Scientist: The target is a Nedd8-like protein from Pezizomycotina: MQIKVRTLTGKEIELDIEPDTKVAHIKEKVEEKEGIPPVQQRLIFGGKQMVDDKTATDYQLEGGATLHLVLALRGGRW

The starting design is a minibinder of 71 residues: PPPVSELSEQDRFNYDLLLSLLKIAREDPEEAEELFEILMEYANSRERESPALRPYVREIRAEAERIRRAQ

Predicted complex (target, then binder):
């Protein structure tokens, strides 16, 4: 299925994923395109922050879904 | 404030983000303070960059303050 990840400024990343794709892997695909380390990413969908070891199915992602990408203020590294 | 249907698509998406941050912060006390800080930073940024969002941002900011005082 195809999804989009969009930032506050309107930049969009289009990703192709499977229902069993883990959120951690989605963050890796975002890093591949934007250079943002996964530890600095917060993905939000359906009013929930997505957890790395959950899957697209766990958040009921469907084709055409758009995720919010938010950057952590205190990422996992300095 | 006017109906959200009168906002641009980008403004509606940003409004949805602010509402989502508020909801998540309410539901997760351990991350709430960081999420409120993110929410305030993003709200301030959008209020500066998008005048149409200003009344919505004010409401979200007021609600966030109400929740923070209640914890």
């Amino acid at each position: 299925m195809q999804i989009k990840v969009r930032t506050l400024t309107g930049k969009e990343i289009e990703l192709d994923i499977e229902p069993d794709t883990k959120v951690a892997h989605i963050k890796e695909k975002v890093e591949e395109k934007e250079g943002i380390p996964p530890v600095q990413q917060r993905l939000i969908f359906g009013g929930k922050q997505m957890v790395d070891d959950k899957t697209a199915t766990d958040y009921q992602l469907e084709g055409g879904a758009t995720l919010h990408l938010v950057l952590a203020l205190r990422g996992g590294r300095w | 404030p006017p109906p959200v249907s009168e906002l641009s698509e980008q403004d509606r998406f940003n409004y949805d983000l602010l509402l989502s941050l508020l909801k998540i912060a309410r539901e997760d006390p351990e991350e709430a303070e960081e999420l409120f800080e993110i929410l305030m930073e993003y709200a301030n940024s959008r209020e500066r960059e998008s005048p149409a969002l200003r009344p919505y941002v004010r409401e979200i900011r007021a609600e966030a303050e109400r929740i923070r005082r209640a914890q």

How does it sit?

Colleague: All the structures and binding effects here come from computer models, not measurements. Two binder helices lie across the target's sheet. On helix 1, Phe13, Leu17, Leu21 and Ile24 cover a surface that includes the target's Ile44, His68 and Val70. On helix 2, Ile38 and Tyr42 reach toward the target's Leu73 and Leu8. Around the edge, binder glutamates pair with the target's Arg6 and Arg42.

Scientist: Take the binder's phenylalanine 13 to methionine, with lysine 23 to leucine. Phe13 rests on the target's Arg6, Thr66 and His68, and Lys23 hydrogen-bonds to its Gly47 backbone.

Colleague: The pair is predicted to be neutral, so the parent sequence stays. Met13 keeps the target's Arg6 and Thr66 but not His68, Leu23 has no lasting contact, and the binder's Glu9 loses its salt bridge. Those losses appear tolerable.

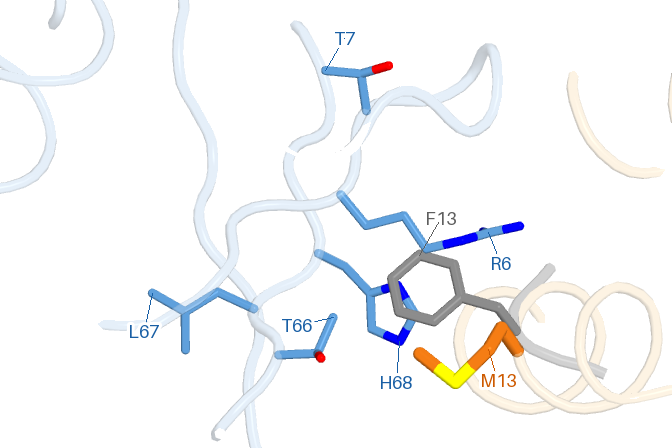
Phenylalanine 13 to methionine, with the old side chain gray, the new one orange, and target residues including Arg6, Thr66 and His68 blue. Here and below, any dashes link polar atoms that lie close in one sampled model; the text follows the consensus of the predictions, so the two can differ.

Scientist: What about leucine 17 to phenylalanine? The leucine sits against the target's His68 and Val70.

Colleague: That is predicted to weaken binding greatly. The ring also reaches the target's Ile44, but the binder shifts, its Leu21 leaves that residue, and its Asp16 loses a hydrogen bond to target His68. The site probably lacks room for a ring.

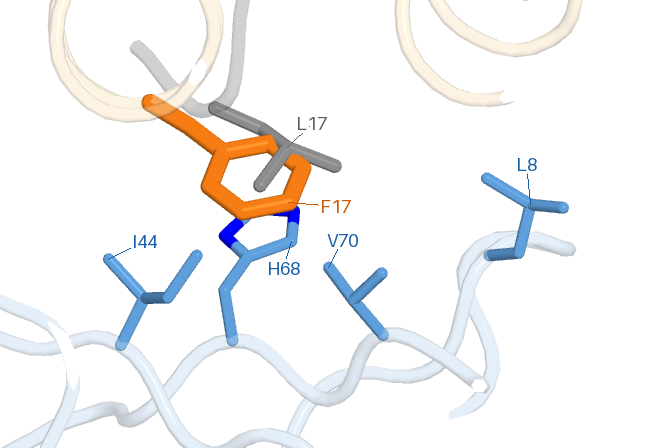
Leucine 17 to phenylalanine among the target's Leu8, Ile44, His68 and Val70.

Scientist: And isoleucine 24 to serine? Ile24 covers the target's Ile44, Gly47, Lys48 and Gln49.

Colleague: The substitution is predicted to be deleterious. Serine hydrogen-bonds to the target backbone at Gly47 and Gln49, which apparently cannot repay the lost nonpolar packing.

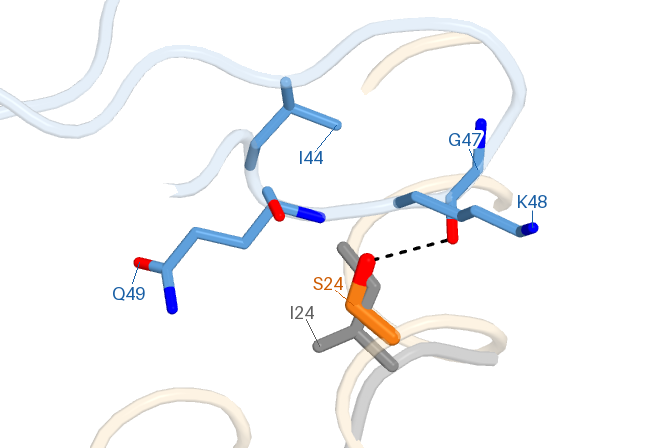
Isoleucine 24 to serine beside the target's Ile44, Gly47, Lys48 and Gln49.

Scientist: On helix 3, the binder's Arg68 has no regular partner on the target. What does arginine 68 to tyrosine do?

Colleague: Predicted binding hardly changes, and the mutant is set aside. Tyrosine stays clear of the target too, which probably explains it.

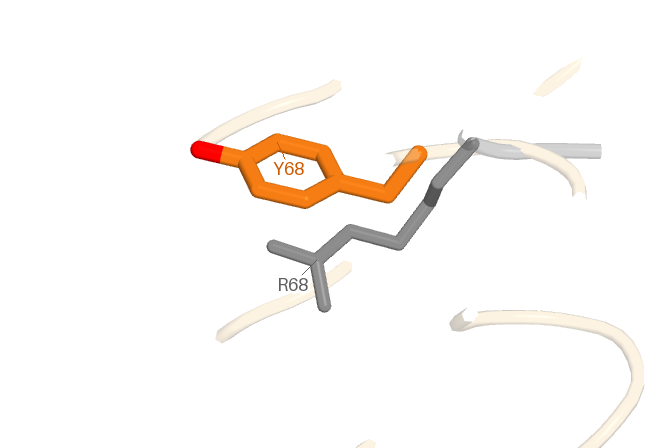
Arginine 68 to tyrosine, with no target residue near enough to draw.

Scientist: Consider alanine 25 to tyrosine, glutamate 41 to arginine and arginine 46 to isoleucine. Ala25 is off the interface, while on helix 2 Glu41 grazes the target's Leu73 and Arg46 leans on its Leu8.

Colleague: Together they are predicted to strengthen binding, and this mutant becomes the parent sequence. Arg41 settles against the target's Leu73, Ile46 keeps the contact with Leu8, and Tyr25 remains unengaged. Better packing around those leucines may help, but no single substitution can take the credit.

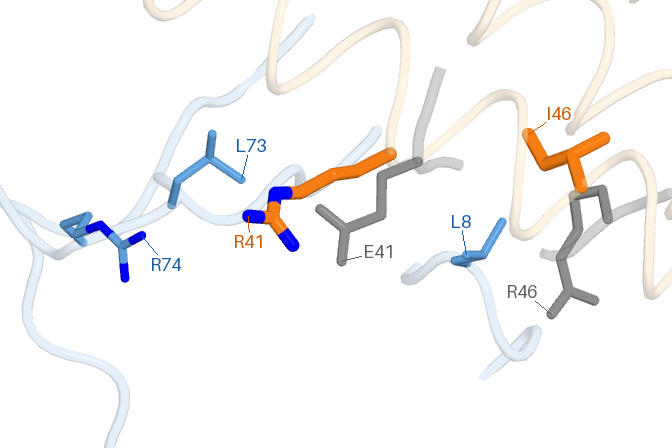
Glutamate 41 to arginine and arginine 46 to isoleucine, with the target's Leu8, Leu73 and Arg74.

Scientist: How about glutamate 9 to glutamine with leucine 17 to asparagine? Glu9 pairs with the target's Arg6, and Leu17 meets its His68 and Val70.

Colleague: This mutant is predicted to be strongly deleterious. Its placement is too uncertain for contacts to be read. A polar group in the nonpolar center is a plausible cause, though the lost charge may contribute.

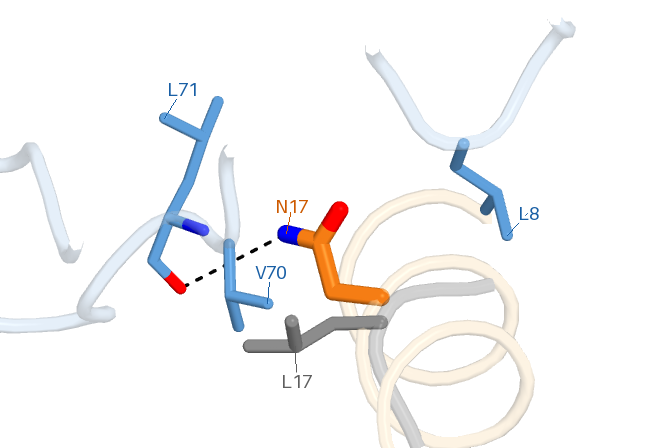
Leucine 17 to asparagine near the target's Leu8, Val70 and Leu71, with the old binder overlaid on the new pose.

Scientist: What of phenylalanine 36 to tyrosine and glutamate 49 to arginine? Neither helix 2 residue holds a contact with the target.

Colleague: They are predicted to be beneficial, and both join the parent sequence. Arg49 brushes the target's Leu8 and Thr9, while Tyr36 stays off the interface. The binder's Asn14 now rests against that leucine and hydrogen-bonds to its backbone, so the gain may come from a better hold on this loop.

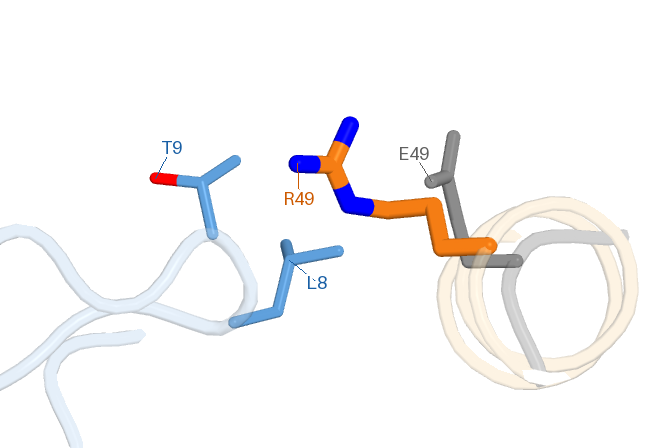
Glutamate 49 to arginine beside the target's Leu8 and Thr9.

Scientist: Now phenylalanine 13 to asparagine, leucine 21 to isoleucine and tyrosine 42 to valine. On the target, Phe13 covers Arg6, Thr66 and His68, Leu21 meets Ile44, and Tyr42 spans Leu8 and Val70 while bonding to the Leu71 backbone.

Colleague: The combination is predicted to weaken binding. Asn13 retains only the target's Arg6, Ile21 and Val42 merely skim the surface, and the binder's Glu9 and Gln10 lose polar contacts. Shorter reach probably loosens the interface, though the three effects cannot be separated.

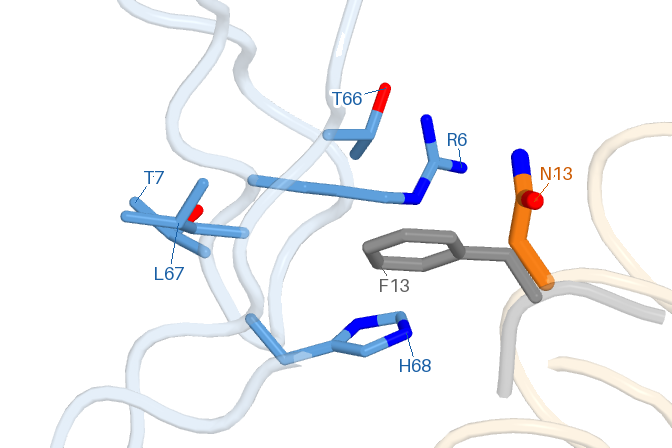
Phenylalanine 13 to asparagine, with the target's Arg6, Thr66 and His68.

Scientist: And aspartate 16 to leucine, glutamate 37 to asparagine and arginine 49 to glutamate? In order, the old residues hydrogen-bond to the target's His68, lie against its Leu73, and brush its Leu8 and Thr9.

Colleague: Binding is predicted to be much weaker. Leu16 and Asn37 disengage, Glu49 only grazes the target's Leu8, and the binder's Asn14 lets go of that leucine. Losses along several edges probably add up.

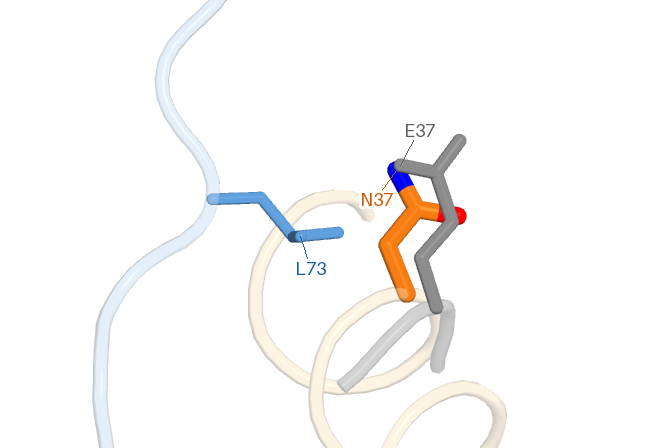
Glutamate 37 to asparagine near the target's Leu73.

Scientist: What does phenylalanine 13 to isoleucine do alone, where the ring lies over the target's Arg6, Thr66 and His68?

Colleague: It is predicted to be deleterious. Of those, Ile13 keeps only Arg6, and the binder's Gln10 and Asn14 lose their bonds to the target's Leu8 backbone. Methionine still reaches target Thr66 in the earlier neutral mutant, which suggests that reach matters as well as hydrophobicity.

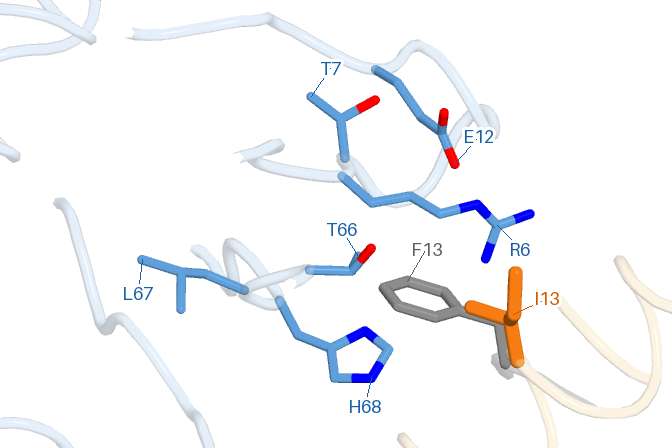
Phenylalanine 13 to isoleucine facing the target's Arg6, Thr66 and His68.

Scientist: Take aspartate 16 to asparagine, leucine 17 to glutamine and arginine 49 to leucine. Asp16 bonds to the target's His68, Leu17 sits on its His68 and Val70, and Arg49 skims its Leu8 and Thr9.

Colleague: These are predicted to weaken binding sharply. The binder docks differently, with Gln17 at the target's Leu71 and Leu73, Leu49 at its Gly75, and Asn16 just reaching its Leu8. Losing the central leucine may undo the original fit, although the other substitutions could share the blame.

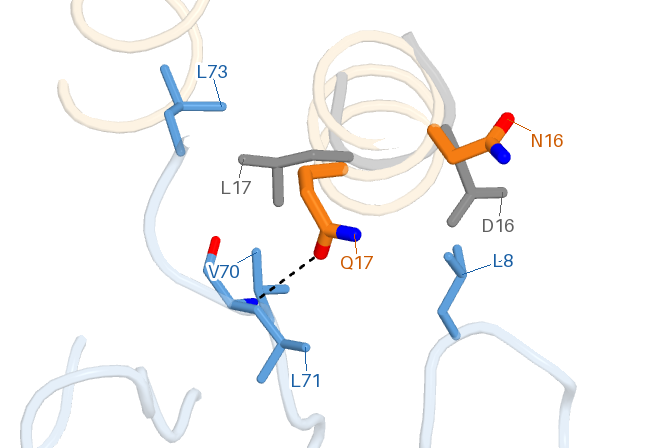
Leucine 17 to glutamine and aspartate 16 to asparagine near the target's Leu8, Val70, Leu71 and Leu73, with the old binder overlaid on the new pose.

Scientist: What about arginine 61 to lysine? Arg61 is on helix 3, with no stable target contact.

Colleague: The substitution is predicted to strengthen binding and enters the parent sequence. Lys61 does not engage the target either, so the contacts do not explain the gain.

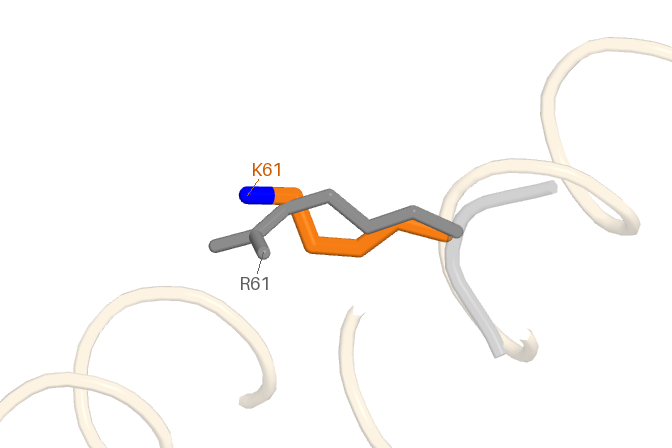
Arginine 61 to lysine, with no target residue within drawing range.

Scientist: Consider phenylalanine 13 to tyrosine, arginine 41 to alanine and arginine 49 to aspartate. Phe13 covers the target's Arg6, Thr66 and His68, Arg41 meets its Leu73, and Arg49 now rests on its Thr9.

Colleague: A large loss of binding is predicted. Tyr13 hydrogen-bonds to the target's His68 and Arg6 backbone but leaves Thr66, while Ala41 and Asp49 lose touch. The binder's Leu17 also slips off target Val70. The new bonds seem not to compensate for so much lost packing.

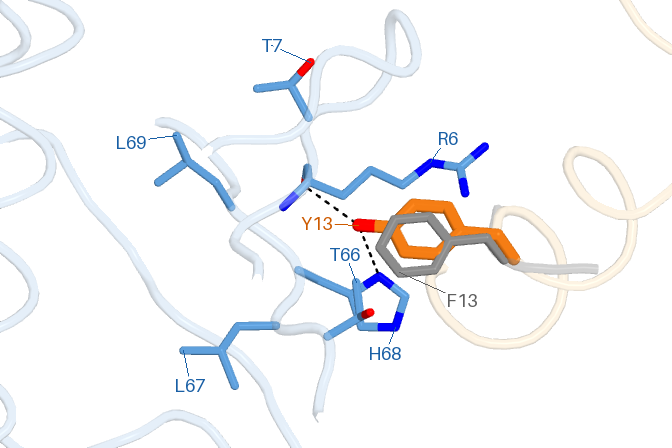
Phenylalanine 13 to tyrosine beside the target's Arg6, Thr66 and His68.

Scientist: And arginine 49 to valine by itself, at that contact with the target's Thr9?

Colleague: That is predicted to weaken binding. Val49 makes no lasting contact, and the binder's Asn14 stops packing against the target's Leu8. Arginine's length probably lets it reach this loop.

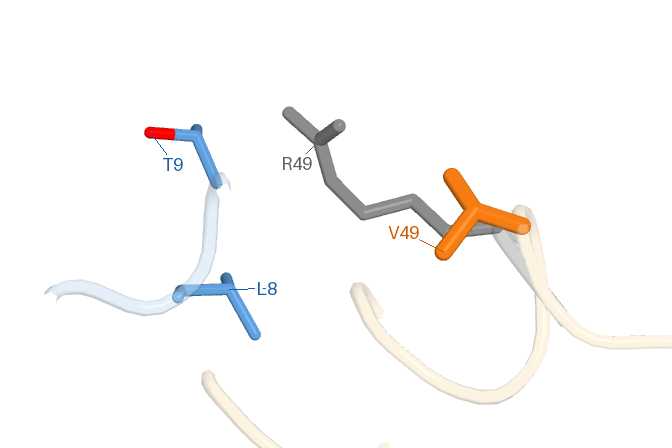
Arginine 49 to valine near the target's Leu8 and Thr9.

Scientist: Along helix 2, how about isoleucine 38 to methionine, arginine 41 to histidine and serine 45 to isoleucine? Ile38 meets the target's Arg42, Arg41 its Leu73, and Ser45 lightly touches its Leu8.

Colleague: The mutant is predicted to be neutral and is not carried forward. Met38 adds the target's Leu73, His41 retains it, and Ile45 packs against its Leu8. The binder's Glu37 also pairs with target Arg74. The contacts leave it unclear why these additions bring no gain.

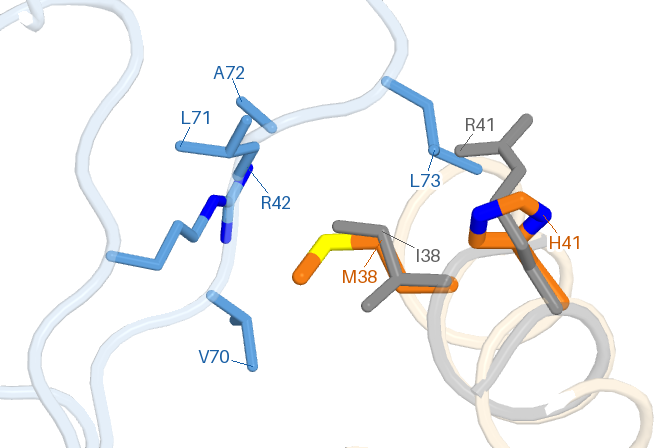
Isoleucine 38 to methionine and arginine 41 to histidine, with the target's Arg42, Val70 and Leu73.

Scientist: What of glutamine 10 to arginine with phenylalanine 13 to tyrosine? Gln10 hydrogen-bonds to the target's Arg6 and Leu8 backbone, and Phe13 lies on its Arg6, Thr66 and His68.

Colleague: The pair is predicted to be deleterious. Arg10 hardly touches the target's Arg6, whose like charge may repel it. Tyr13 again trades target Thr66 for hydrogen bonds, and the binder's Asn14 and Leu17 again lose contacts. That repetition suggests the hydroxyl disturbs helix 1, though neither tyrosine mutant isolates it.

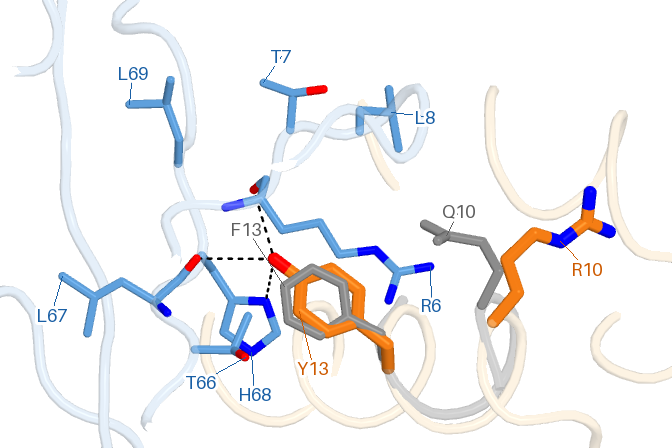
Phenylalanine 13 to tyrosine and glutamine 10 to arginine, with the target's Arg6, Leu8, Thr66 and His68.

Scientist: And aspartate 16 to threonine with leucine 35 to methionine? Asp16 bonds to the target's His68, and Leu35 grazes its Arg42.

Colleague: Weaker binding is predicted. Thr16 only brushes the histidine, and Met35 makes faint contact with the target's Arg42 and Gln49. The lost hydrogen bond is a likely cause, consistent with the other mutants that replace Asp16, but each carries additional substitutions.

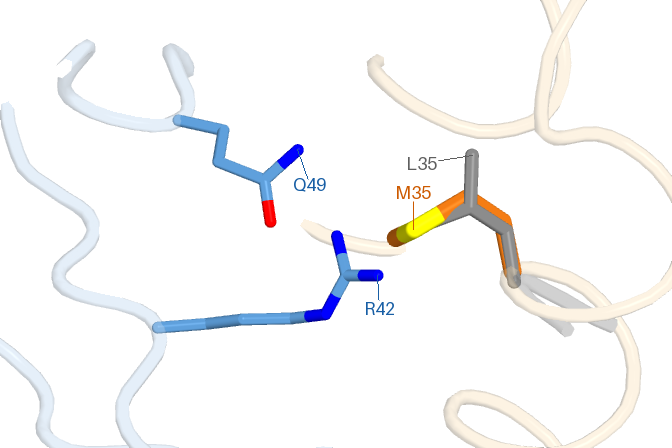
Leucine 35 to methionine beside the target's Arg42 and Gln49.

Scientist: The binder's Glu34 forms a salt bridge with the target's Arg42. What does glutamate 34 to phenylalanine do?

Colleague: It is predicted to be neutral, leaving the parent sequence in place. The ring lies against the target's Arg42, Ala72, Leu73 and Arg74, while the binder's Arg41 leaves that leucine. New packing seems to balance what is lost.

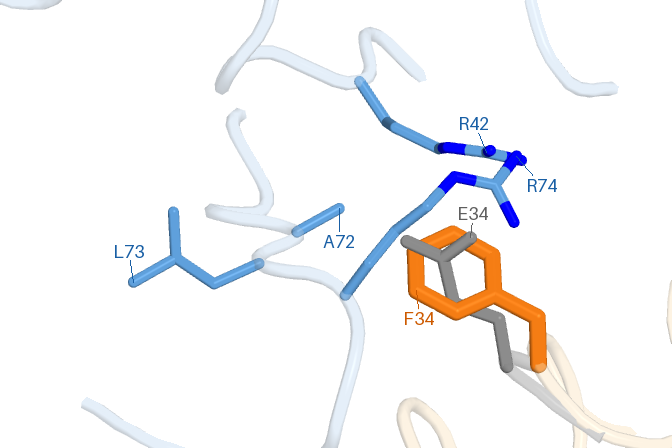
Glutamate 34 to phenylalanine among the target's Arg42, Ala72, Leu73 and Arg74.

Scientist: How about glutamine 10 to leucine with glutamate 34 to tryptophan? Gln10 bonds to the target's Arg6 and Leu8 backbone, and Glu34 pairs with its Arg42.

Colleague: This mutant is predicted to be severely deleterious. Leu10 touches the target's Thr9 but cannot make glutamine's hydrogen bonds. Trp34 covers the target's Arg42, Ala72 and Leu73, while the binder's Lys23, Ile38 and Arg41 each lose a contact. Since phenylalanine is tolerated at 34, suspicion falls on losing Gln10 or on tryptophan's extra bulk.

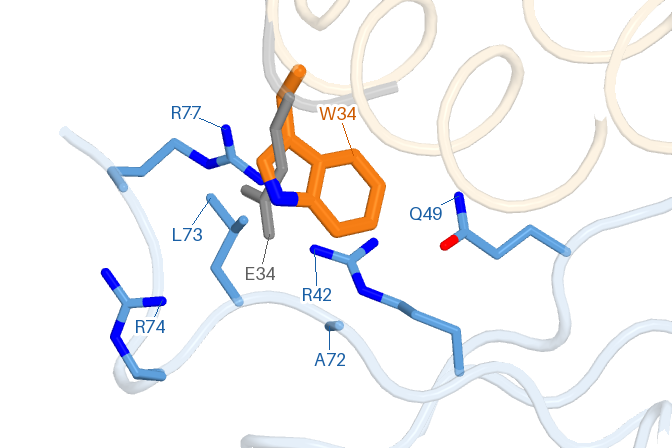
Glutamate 34 to tryptophan, with the target's Arg42, Ala72, Leu73 and Arg74.

Scientist: Which design comes out best overall?

Colleague: The one carrying alanine 25 to tyrosine, phenylalanine 36 to tyrosine, glutamate 41 to arginine, arginine 46 to isoleucine, glutamate 49 to arginine and arginine 61 to lysine. It is predicted to bind far better than the start, with a confidently modelled interface.

Its sequence is: PPPVSELSEQDRFNYDLLLSLLKIYREDPEEAEELYEILMRYANSIERRSPALRPYVREIKAEAERIRRAQ

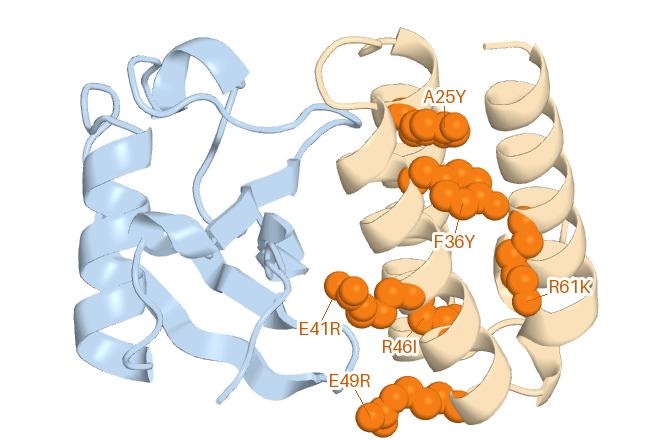
The whole final complex, with the target pale blue, the binder pale orange, and side chains that differ from the start as orange spheres.

Scientist: So what does this target want from a binder?

Colleague: The predictions favor a closely fitted nonpolar face on helix 1: phenylalanine at 13 reaching the target's Thr66, leucine at 17 over its His68 and Val70, and isoleucine at 24 against its Ile44. Methionine may also serve at 13. On helix 2, they favor arginine at 49, beside the target's Leu8 and Thr9.

With support only from combined substitutions, they also favor the binder's Gln10 and Asp16 for hydrogen bonds, and its Leu21, Arg41 and Tyr42 for packing. The edge facing the target's Arg42 and Leu73 looks more permissive, accepting glutamate or phenylalanine at binder position 34.

The predictions argue most strongly against a bulky ring or a polar side chain at 17. They also disfavor shorter side chains at 13 and 49, and giving up nonpolar packing for hydrogen bonds at 24.